Side-chain swaps in a minibinder against a Butyrivibrio nitroreductase

The target was a nitroreductase from Butyrivibrio, or possibly one domain of it, with this sequence: MAGQSAPTDRNRKSARIIFVKEKLVEIYNEALDYLVEKVSKTGSINPLYSSTMRLDAKREEVLWNAEYLVVFIGNKSSLVDAAIAAERMQLEAAALRVGTGYRGDMKEAINNVDDIKEMLGVKNNEEALICFAMGIPDIRYLQPAVKANRKVKYL

The starting design was an 88-residue minibinder: MEELERILEEFSKSLSPRMRKRMEGVLSFILRQGDEVNPRFFKKLLKILAETKSLDEFVETSYRILSGMGVIKTSFEEYREYIEKYAQ

Here is the predicted structure of the unmutated complex.
């Protein structure tokens, strides 16, 4: 597998990482507008997002006052690799006492708002795969997700 | 607090007194819940509510947004009674 095919597939299999700082508030506001509009029509948000979005809607603190929004962008085939890398980054951040938290709501907004895609350079053949906030100064802003009971089977 | 009232005042200048009263009721209800509400969210909320055509639609839409975004946890009936009483 030499030449163009392997590098092209590797490029499609590797997510790139964007650290959003300067445009963070602008992107967040566009995402919030999208999510409010969606809720106005559907009456609900994906349960995975609802607790974090409640905090944002009730406070002026953008993304828990995090320093960055970290976005993994790529082809869906890279999702597992992106998730593994994102978890490693967050574990390393925890070791450095840097607060982090996943933001599935931002991922959904990025993938559904053309203006945000343009600001992030998301191409038509790719998408935001994973989003998390990084540099949260007061980890008390984070609320633990209510986990559903997970069925486990041993074989 | 003052920022949300200012937003409402500026936004409602061109709206009917009826619509303004309804929006004041929503702000009143939000403030009784305690925590400050994100001003950007509030502006978007008002923009959407300005498009409603009846008190029933106003109440249903505002409740859907407020409860769906987690701003309030009250029942629809409790919320509806509050807004309808306020908008009289």
């Amino acid at each position: 597998m030499a030449g163009q095919s392997a590098p092209t597939d590797r490029n499609r299999k590797s997510a790139r990482i964007i650290f959003v700082k300067e445009k963070l508030v602008e992107i967040y506001n566009e995402a919030l507008d999208y999510l409010v509009e969606k809720v106005s029509k559907t009456g609900s948000i994906n349960p995975l997002y609802s607790s974090t979005m409640r905090l944002d809607a009730k406070r002026e603190e953008v993304l828990w006052n995090a320093e960055y929004l970290v976005v993994f962008i790529g082809n869906k085939s890279s999702l597992v690799d992106a998730a593994i890398a994102a978890e490693r980054m967050q574990l390393e951040a925890a070791a450095l006492r840097v607060g982090t938290g996943y933001r599935g709501d931002m991922k959904e907004a990025i993938n559904n708002v053309d203006d945000i895609k343009e600001m992030l350079g998301v191409k038509n053949n790719e998408e935001a795969l994973i989003c998390f906030a990084m540099g949260i100064p007061d980890i008390r802003y984070l609320q633990p997700a209510v986990k559903a009971n997970r069925k486990v089977k041993y074989l | 607090m003052e920022e949300l009232e200012r937003i409402l005042e500026e936004f409602s200048k061109s709206l009917s007194p009826r619509m303004r009263k309804r929006m004041e009721g929503v702000l009143s209800f939000i403030l009784r819940q305690g925590d400050e509400v994100n001003p950007r969210f509030f502006k978007k909320l008002l923009k959407i509510l300005a498009e409603t055509k009846s008190l029933d639609e106003f109440v249903e839409t505002s409740y859907r947004i407020l409860s769906g975004m987690g701003v309030i946890k009250t029942s629809f009936e409790e919320y509806r009674e509050y807004i309808e009483k306020y908008a009289q």

The site comprised two helical stretches of the target, N29 to T42 and M53 to K58, and the loops following them. The target's V36, V39, I45, M53 and A57 formed a hydrophobic patch, with acidic D33, E37 and E60 and basic R54, K58 and R59 around it. The binder met this surface mainly through helices 3 and 4 and the loop leading into helix 3. Nothing here rests on a binding measurement, as every structure and outcome was predicted.

1. R40Y, in the binder's helix 3, came out behind the starting design in the prediction. The arginine had rested against target N29 and formed a salt bridge with D33. Tyrosine touched both, added target L32 and hydrogen-bonded to D33, but this apparently did not make up for the lost charge pair.

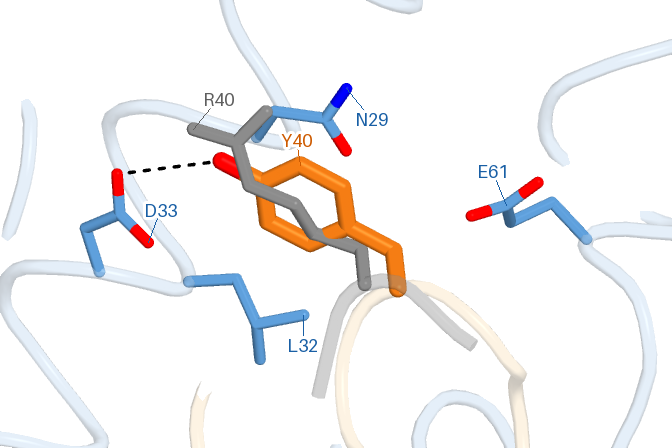
R40Y near target N29, L32, D33 and E61, with the old side chain in gray, the new one in orange and target residues in blue. In every panel, a dashed line is a polar contact in that particular model; the text counts only contacts that most of the models share.

2. E3R, in helix 1, came out ahead and was carried forward. The glutamate had sat close to the target's E60, like charge against like, and arginine turned that likely repulsion into a salt bridge. The binder's N38 also gained a backbone hydrogen bond with target K58.

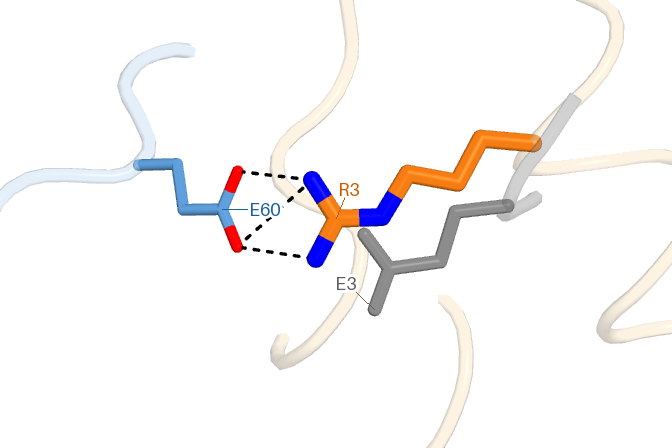
E3R beside target E60.

3. T61K, in helix 4, fell far behind the best design so far. Threonine had only grazed target S40, and the mutant could not be placed on the target with confidence. There may have been no room for a long, charged side chain, although the contacts could not establish that.

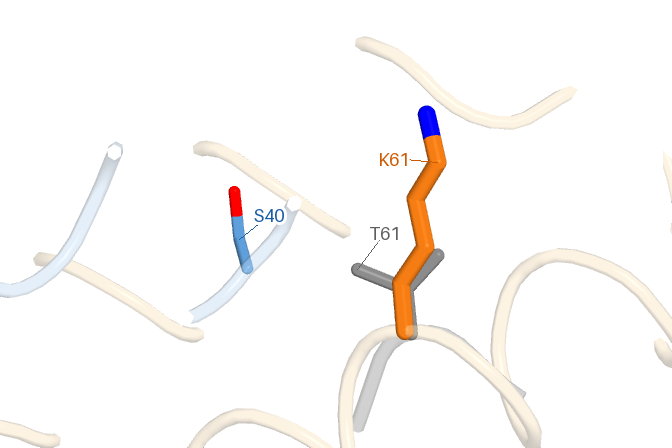
T61K laid onto the earlier design's pose, with target S40.

4. N38F, in the loop before helix 3, came out far behind in the prediction. N38 had hydrogen-bonded to the target backbone at D56 and R59 through its side chain, and at A57 and K58 through its main chain. Phenylalanine made none of these bonds and lay against target Y28, L32 and E60 instead, which seemed a poor exchange for a precise polar fit.

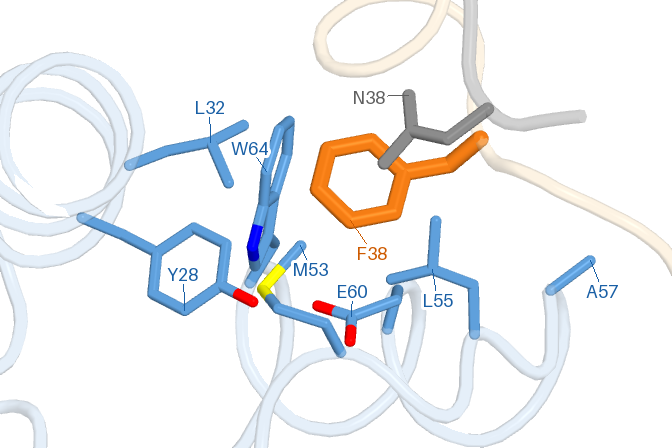
N38F among target residues including Y28, L32, A57 and E60.

5. I48F, in helix 3, put the mutant far behind. The ring kept the isoleucine's contacts with target V36 and S40 and added E37. However, binder R40 lost its salt bridge to target D33, which paired with binder K44 instead, and binder N38 lost its backbone bond with target K58. The extra bulk may have unsettled the surrounding interface.

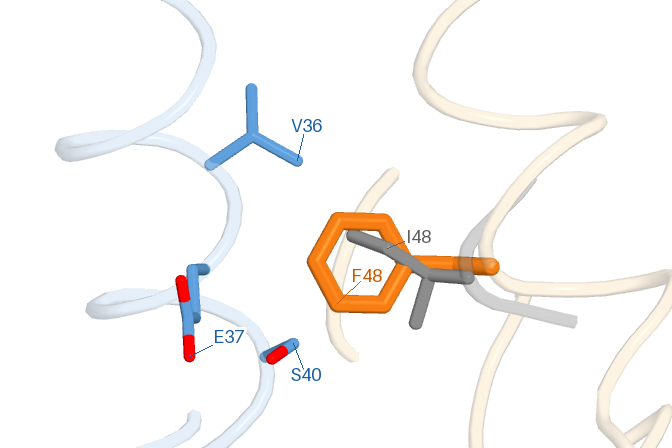
I48F with target V36, E37 and S40.

6. With N38M, the prediction placed the design far behind. Methionine touched target R59 and W64, but of the asparagine's hydrogen bonds only the main-chain one to target A57 survived. The bridge from binder R3 to target E60 also went. Flexibility was apparently no substitute for an amide that could bond to the target's backbone.

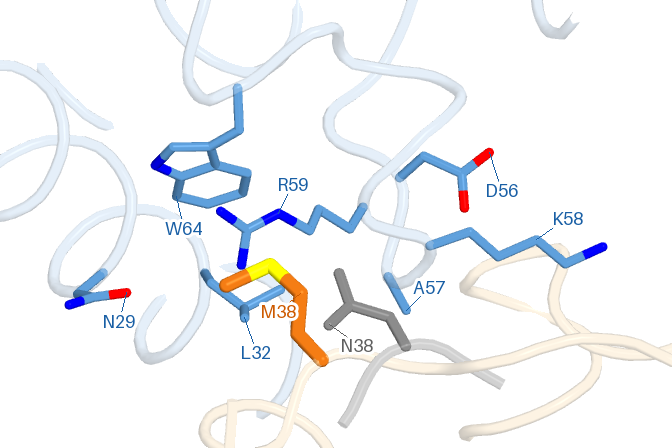
N38M with target residues including D56, A57, K58, R59 and W64.

7. K44S, in helix 3, came out ahead, making E3R/K44S the best design so far. Lysine had lain across target D33 and V36 and paired with E37. Serine gave up that bridge, kept V36 and hydrogen-bonded to D33. Meanwhile binder K47 gained a salt bridge to target D33 and binder R40 a hydrogen bond to target N29, so the smaller residue probably helped its neighbours engage.

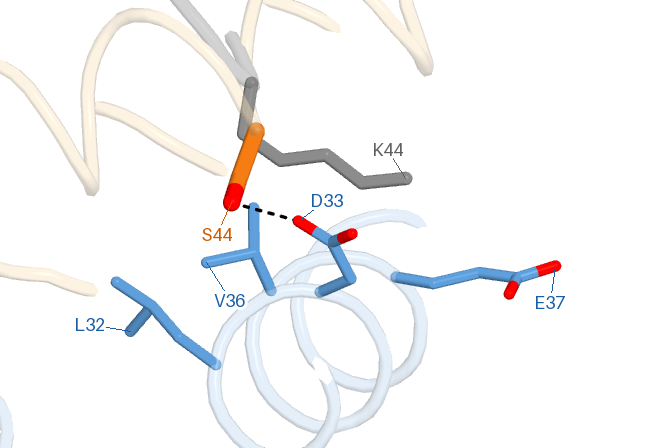
K44S with target L32, D33, V36 and E37.

8. The loop swap E36Y finished behind in the prediction. Glutamate had scarcely reached target K58, whereas tyrosine lay along K58, R59 and E60 and hydrogen-bonded to E60. Binder N38, however, lost its backbone bond with target K58 and its packing against K58 and E60. The ring seemed to compete for a surface that was already well used.

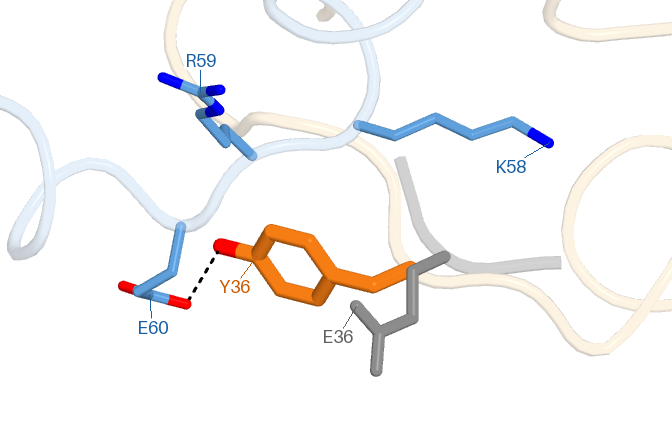
E36Y alongside target K58, R59 and E60.

9. I65Q, in helix 4, came out far behind. Isoleucine had sat against target V36 and S40, and no reliable arrangement of the complex emerged with glutamine. A polar amide would plausibly be costly to bury against the hydrophobic patch.

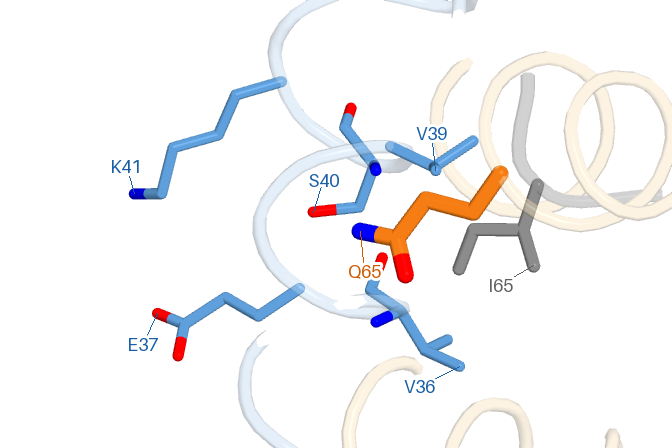
I65Q superimposed on the earlier design's pose, with target V36, E37, V39, S40 and K41.

10. S44E left the design far behind in the prediction. Serine had hydrogen-bonded to target D33 and touched V36, while the mutant's position on the target was too uncertain to interpret. The likely trouble was a longer, negatively charged side chain close to the target's acidic D33 and E37.

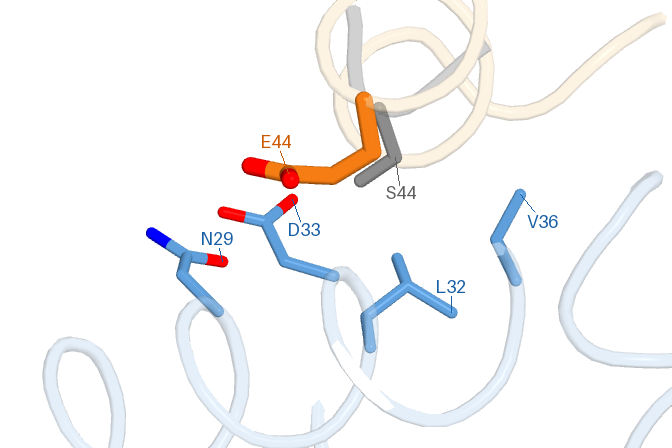
S44E overlaid on the earlier design's pose, with target N29, L32, D33 and V36.

11. M69F, in helix 4, came out ahead and was kept, giving E3R/K44S/M69F. Methionine had contacted target V39, I45, M53 and A57. Phenylalanine held all of these and also reached target V36, which binder I48 ceased to touch. A broad, rigid ring probably covered the hydrophobic patch more completely than the slender methionine.

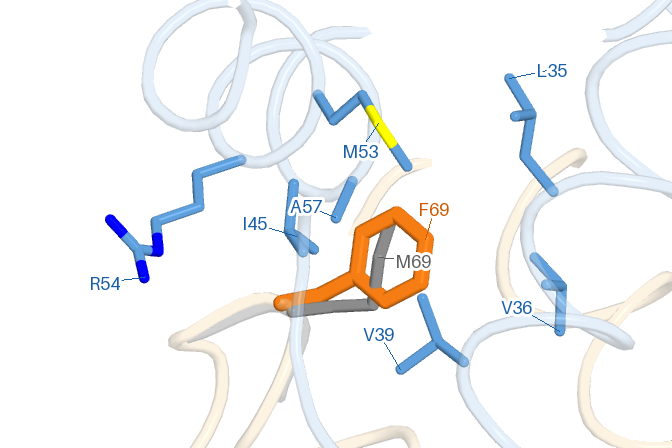
M69F with target residues including V36, V39, I45, M53 and A57.

12. N38Y ended far behind the best design so far. Tyrosine still leaned on target A57 and R59, but all of the asparagine's hydrogen bonds to the target backbone from D56 to R59 were gone. As with phenylalanine and methionine, this suggested that the position depended on backbone recognition more than on bulk.

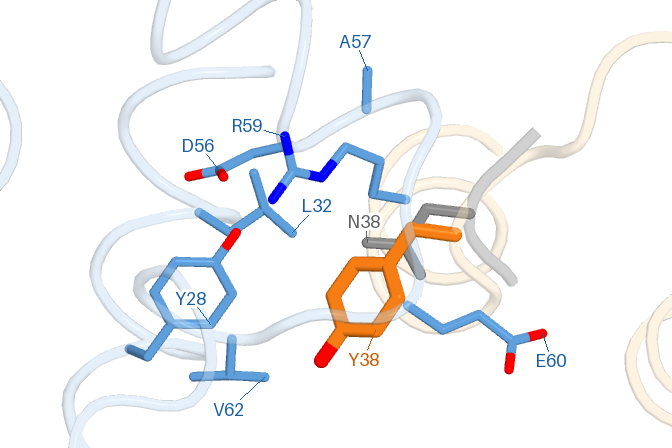
N38Y with target residues including D56, A57, R59 and E60.

13. The prediction put G70M, in the loop after helix 4, behind. Glycine had made only glancing contact with target R54 and K58, and methionine merely brushed R54. The contacts did not explain the result, though the loop may have needed glycine's backbone freedom.

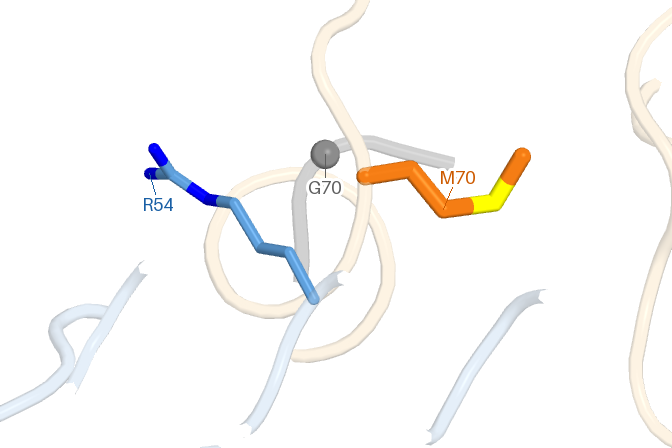
G70M near target R54.

14. I48F, now made in the E3R/K44S/M69F design, came out about level and was not kept. Isoleucine here touched only target E37, and the ring added D33 and V36. In a possible trade-off, binder R40 lost its packing against target N29 and L32 and its bond to the N29 backbone, while gaining target V62. The contrast with mutant 5 suggested that the neighbours mattered, but binder positions 44 and 69 had both changed, so neither could be singled out.

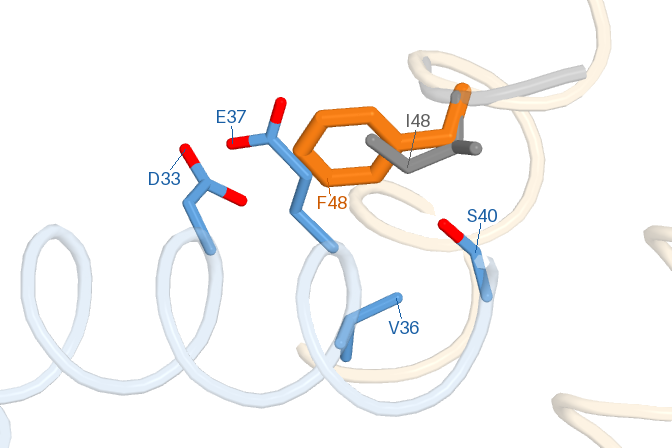
I48F with target D33, V36, E37 and S40.

15. F69A dropped far behind in the prediction. Where the ring had spanned target V36, V39, I45, M53 and A57, alanine reached only M53. Binder N38 also lost hydrogen bonds to target D56 and A57, and binder R3 its bridge to target E60. New polar contacts with target R54 apparently could not offset these losses.

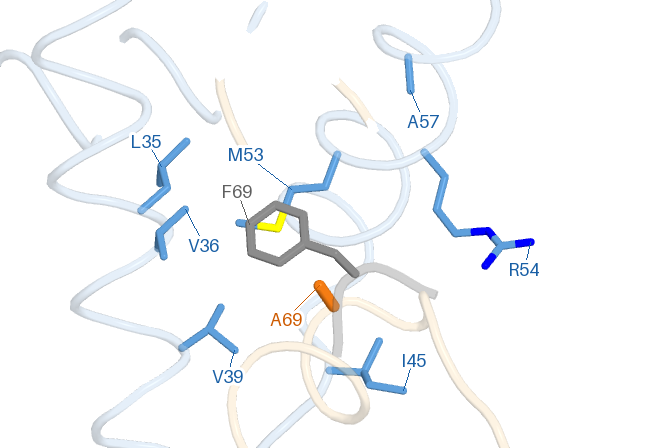
F69A with target residues including V36, V39, I45, M53 and A57.

16. The F69P mutant came out far behind. Proline, like alanine, retained only target M53 of the ring's contacts, and it may also have distorted the end of helix 4. The shared loss of hydrophobic coverage was the simplest explanation for both results.

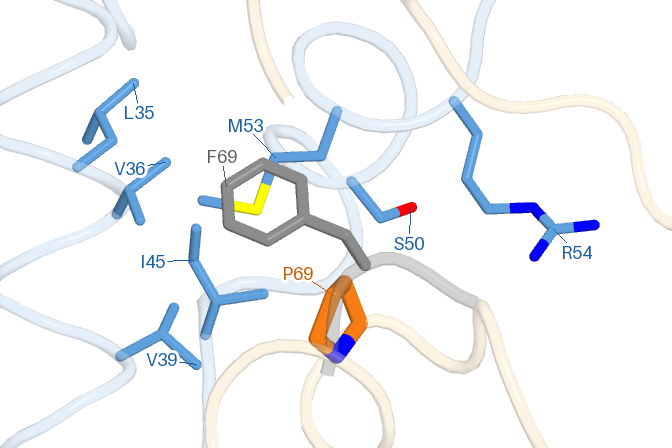
F69P with target residues including V36, V39, I45 and M53.

17. P39R, at the start of helix 3, landed behind in the prediction. Proline had rested against target E60, and arginine formed a salt bridge with it. Binder R3 lost its own bridge to that glutamate, however, and binder N38 lost its hold on target K58. The swap seemed merely to exchange one charge pair for another while disturbing the adjacent loop.

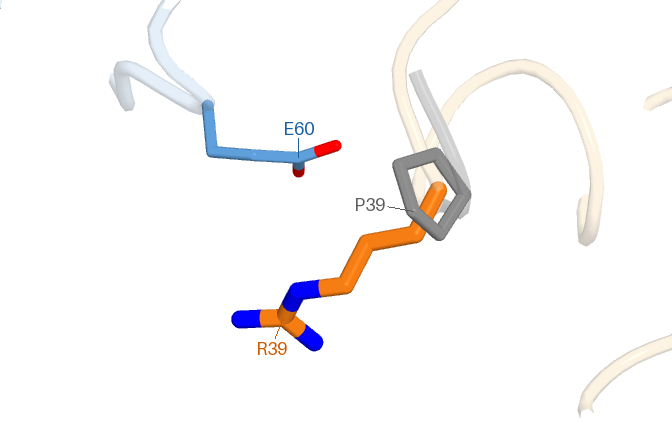
P39R beside target E60.

18. S44K, which restored the starting residue, came out behind. In place of the serine's hydrogen bond to target D33 and contact with V36, lysine lay against L32 and D33 and formed a salt bridge with D33. Binder R40 lost its own bridge to that aspartate and its bond to the target backbone at N29. This fitted the idea that a long side chain at binder position 44 interfered with its neighbours.

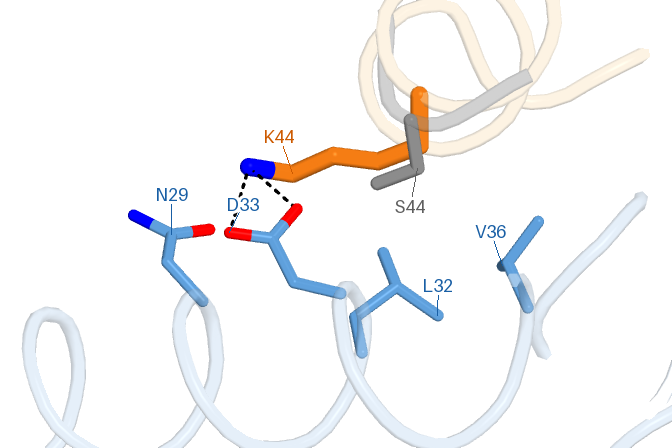
S44K with target N29, L32, D33 and V36.

The best design overall was E3R/K44S/M69F, which came out far ahead of the start in the prediction and had a confidently modelled interface. Its sequence was: MERLERILEEFSKSLSPRMRKRMEGVLSFILRQGDEVNPRFFKSLLKILAETKSLDEFVETSYRILSGFGVIKTSFEEYREYIEKYAQ

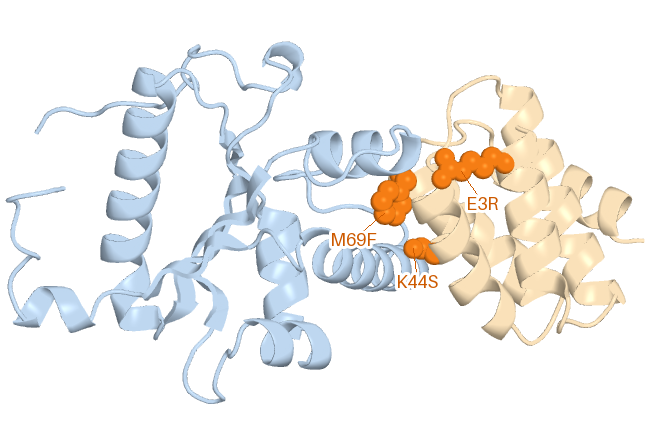
The whole final complex, with the target in pale blue, the binder in pale orange and the side chains changed by E3R/K44S/M69F as orange spheres.

Against this target, the predictions favored a large hydrophobic side chain at binder position 69, covering target V36, V39, I45, M53 and A57. Phenylalanine did better there than methionine, and far better than alanine or proline. Nonpolar I65 and F41 of the binder shared this patch, although F41 was never varied. The other apparent anchor was asparagine at binder position 38, hydrogen-bonded to the target backbone from D56 to R59.

Around these anchors, the predictions favored arginines at binder positions 3 and 40, facing target E60 and D33 respectively. They also favored a small, neutral serine at position 44, which seemed to let binder R40 and K47 both pair with target D33. They disfavored bulky replacements for binder N38, a polar residue at 65, lysine at 61, methionine in place of G70, and acidic side chains facing the target's carboxylates. Added contacts were no guarantee of predicted improvement: at binder positions 36, 39 and 44, a side chain that took over a neighbour's partner left the design behind.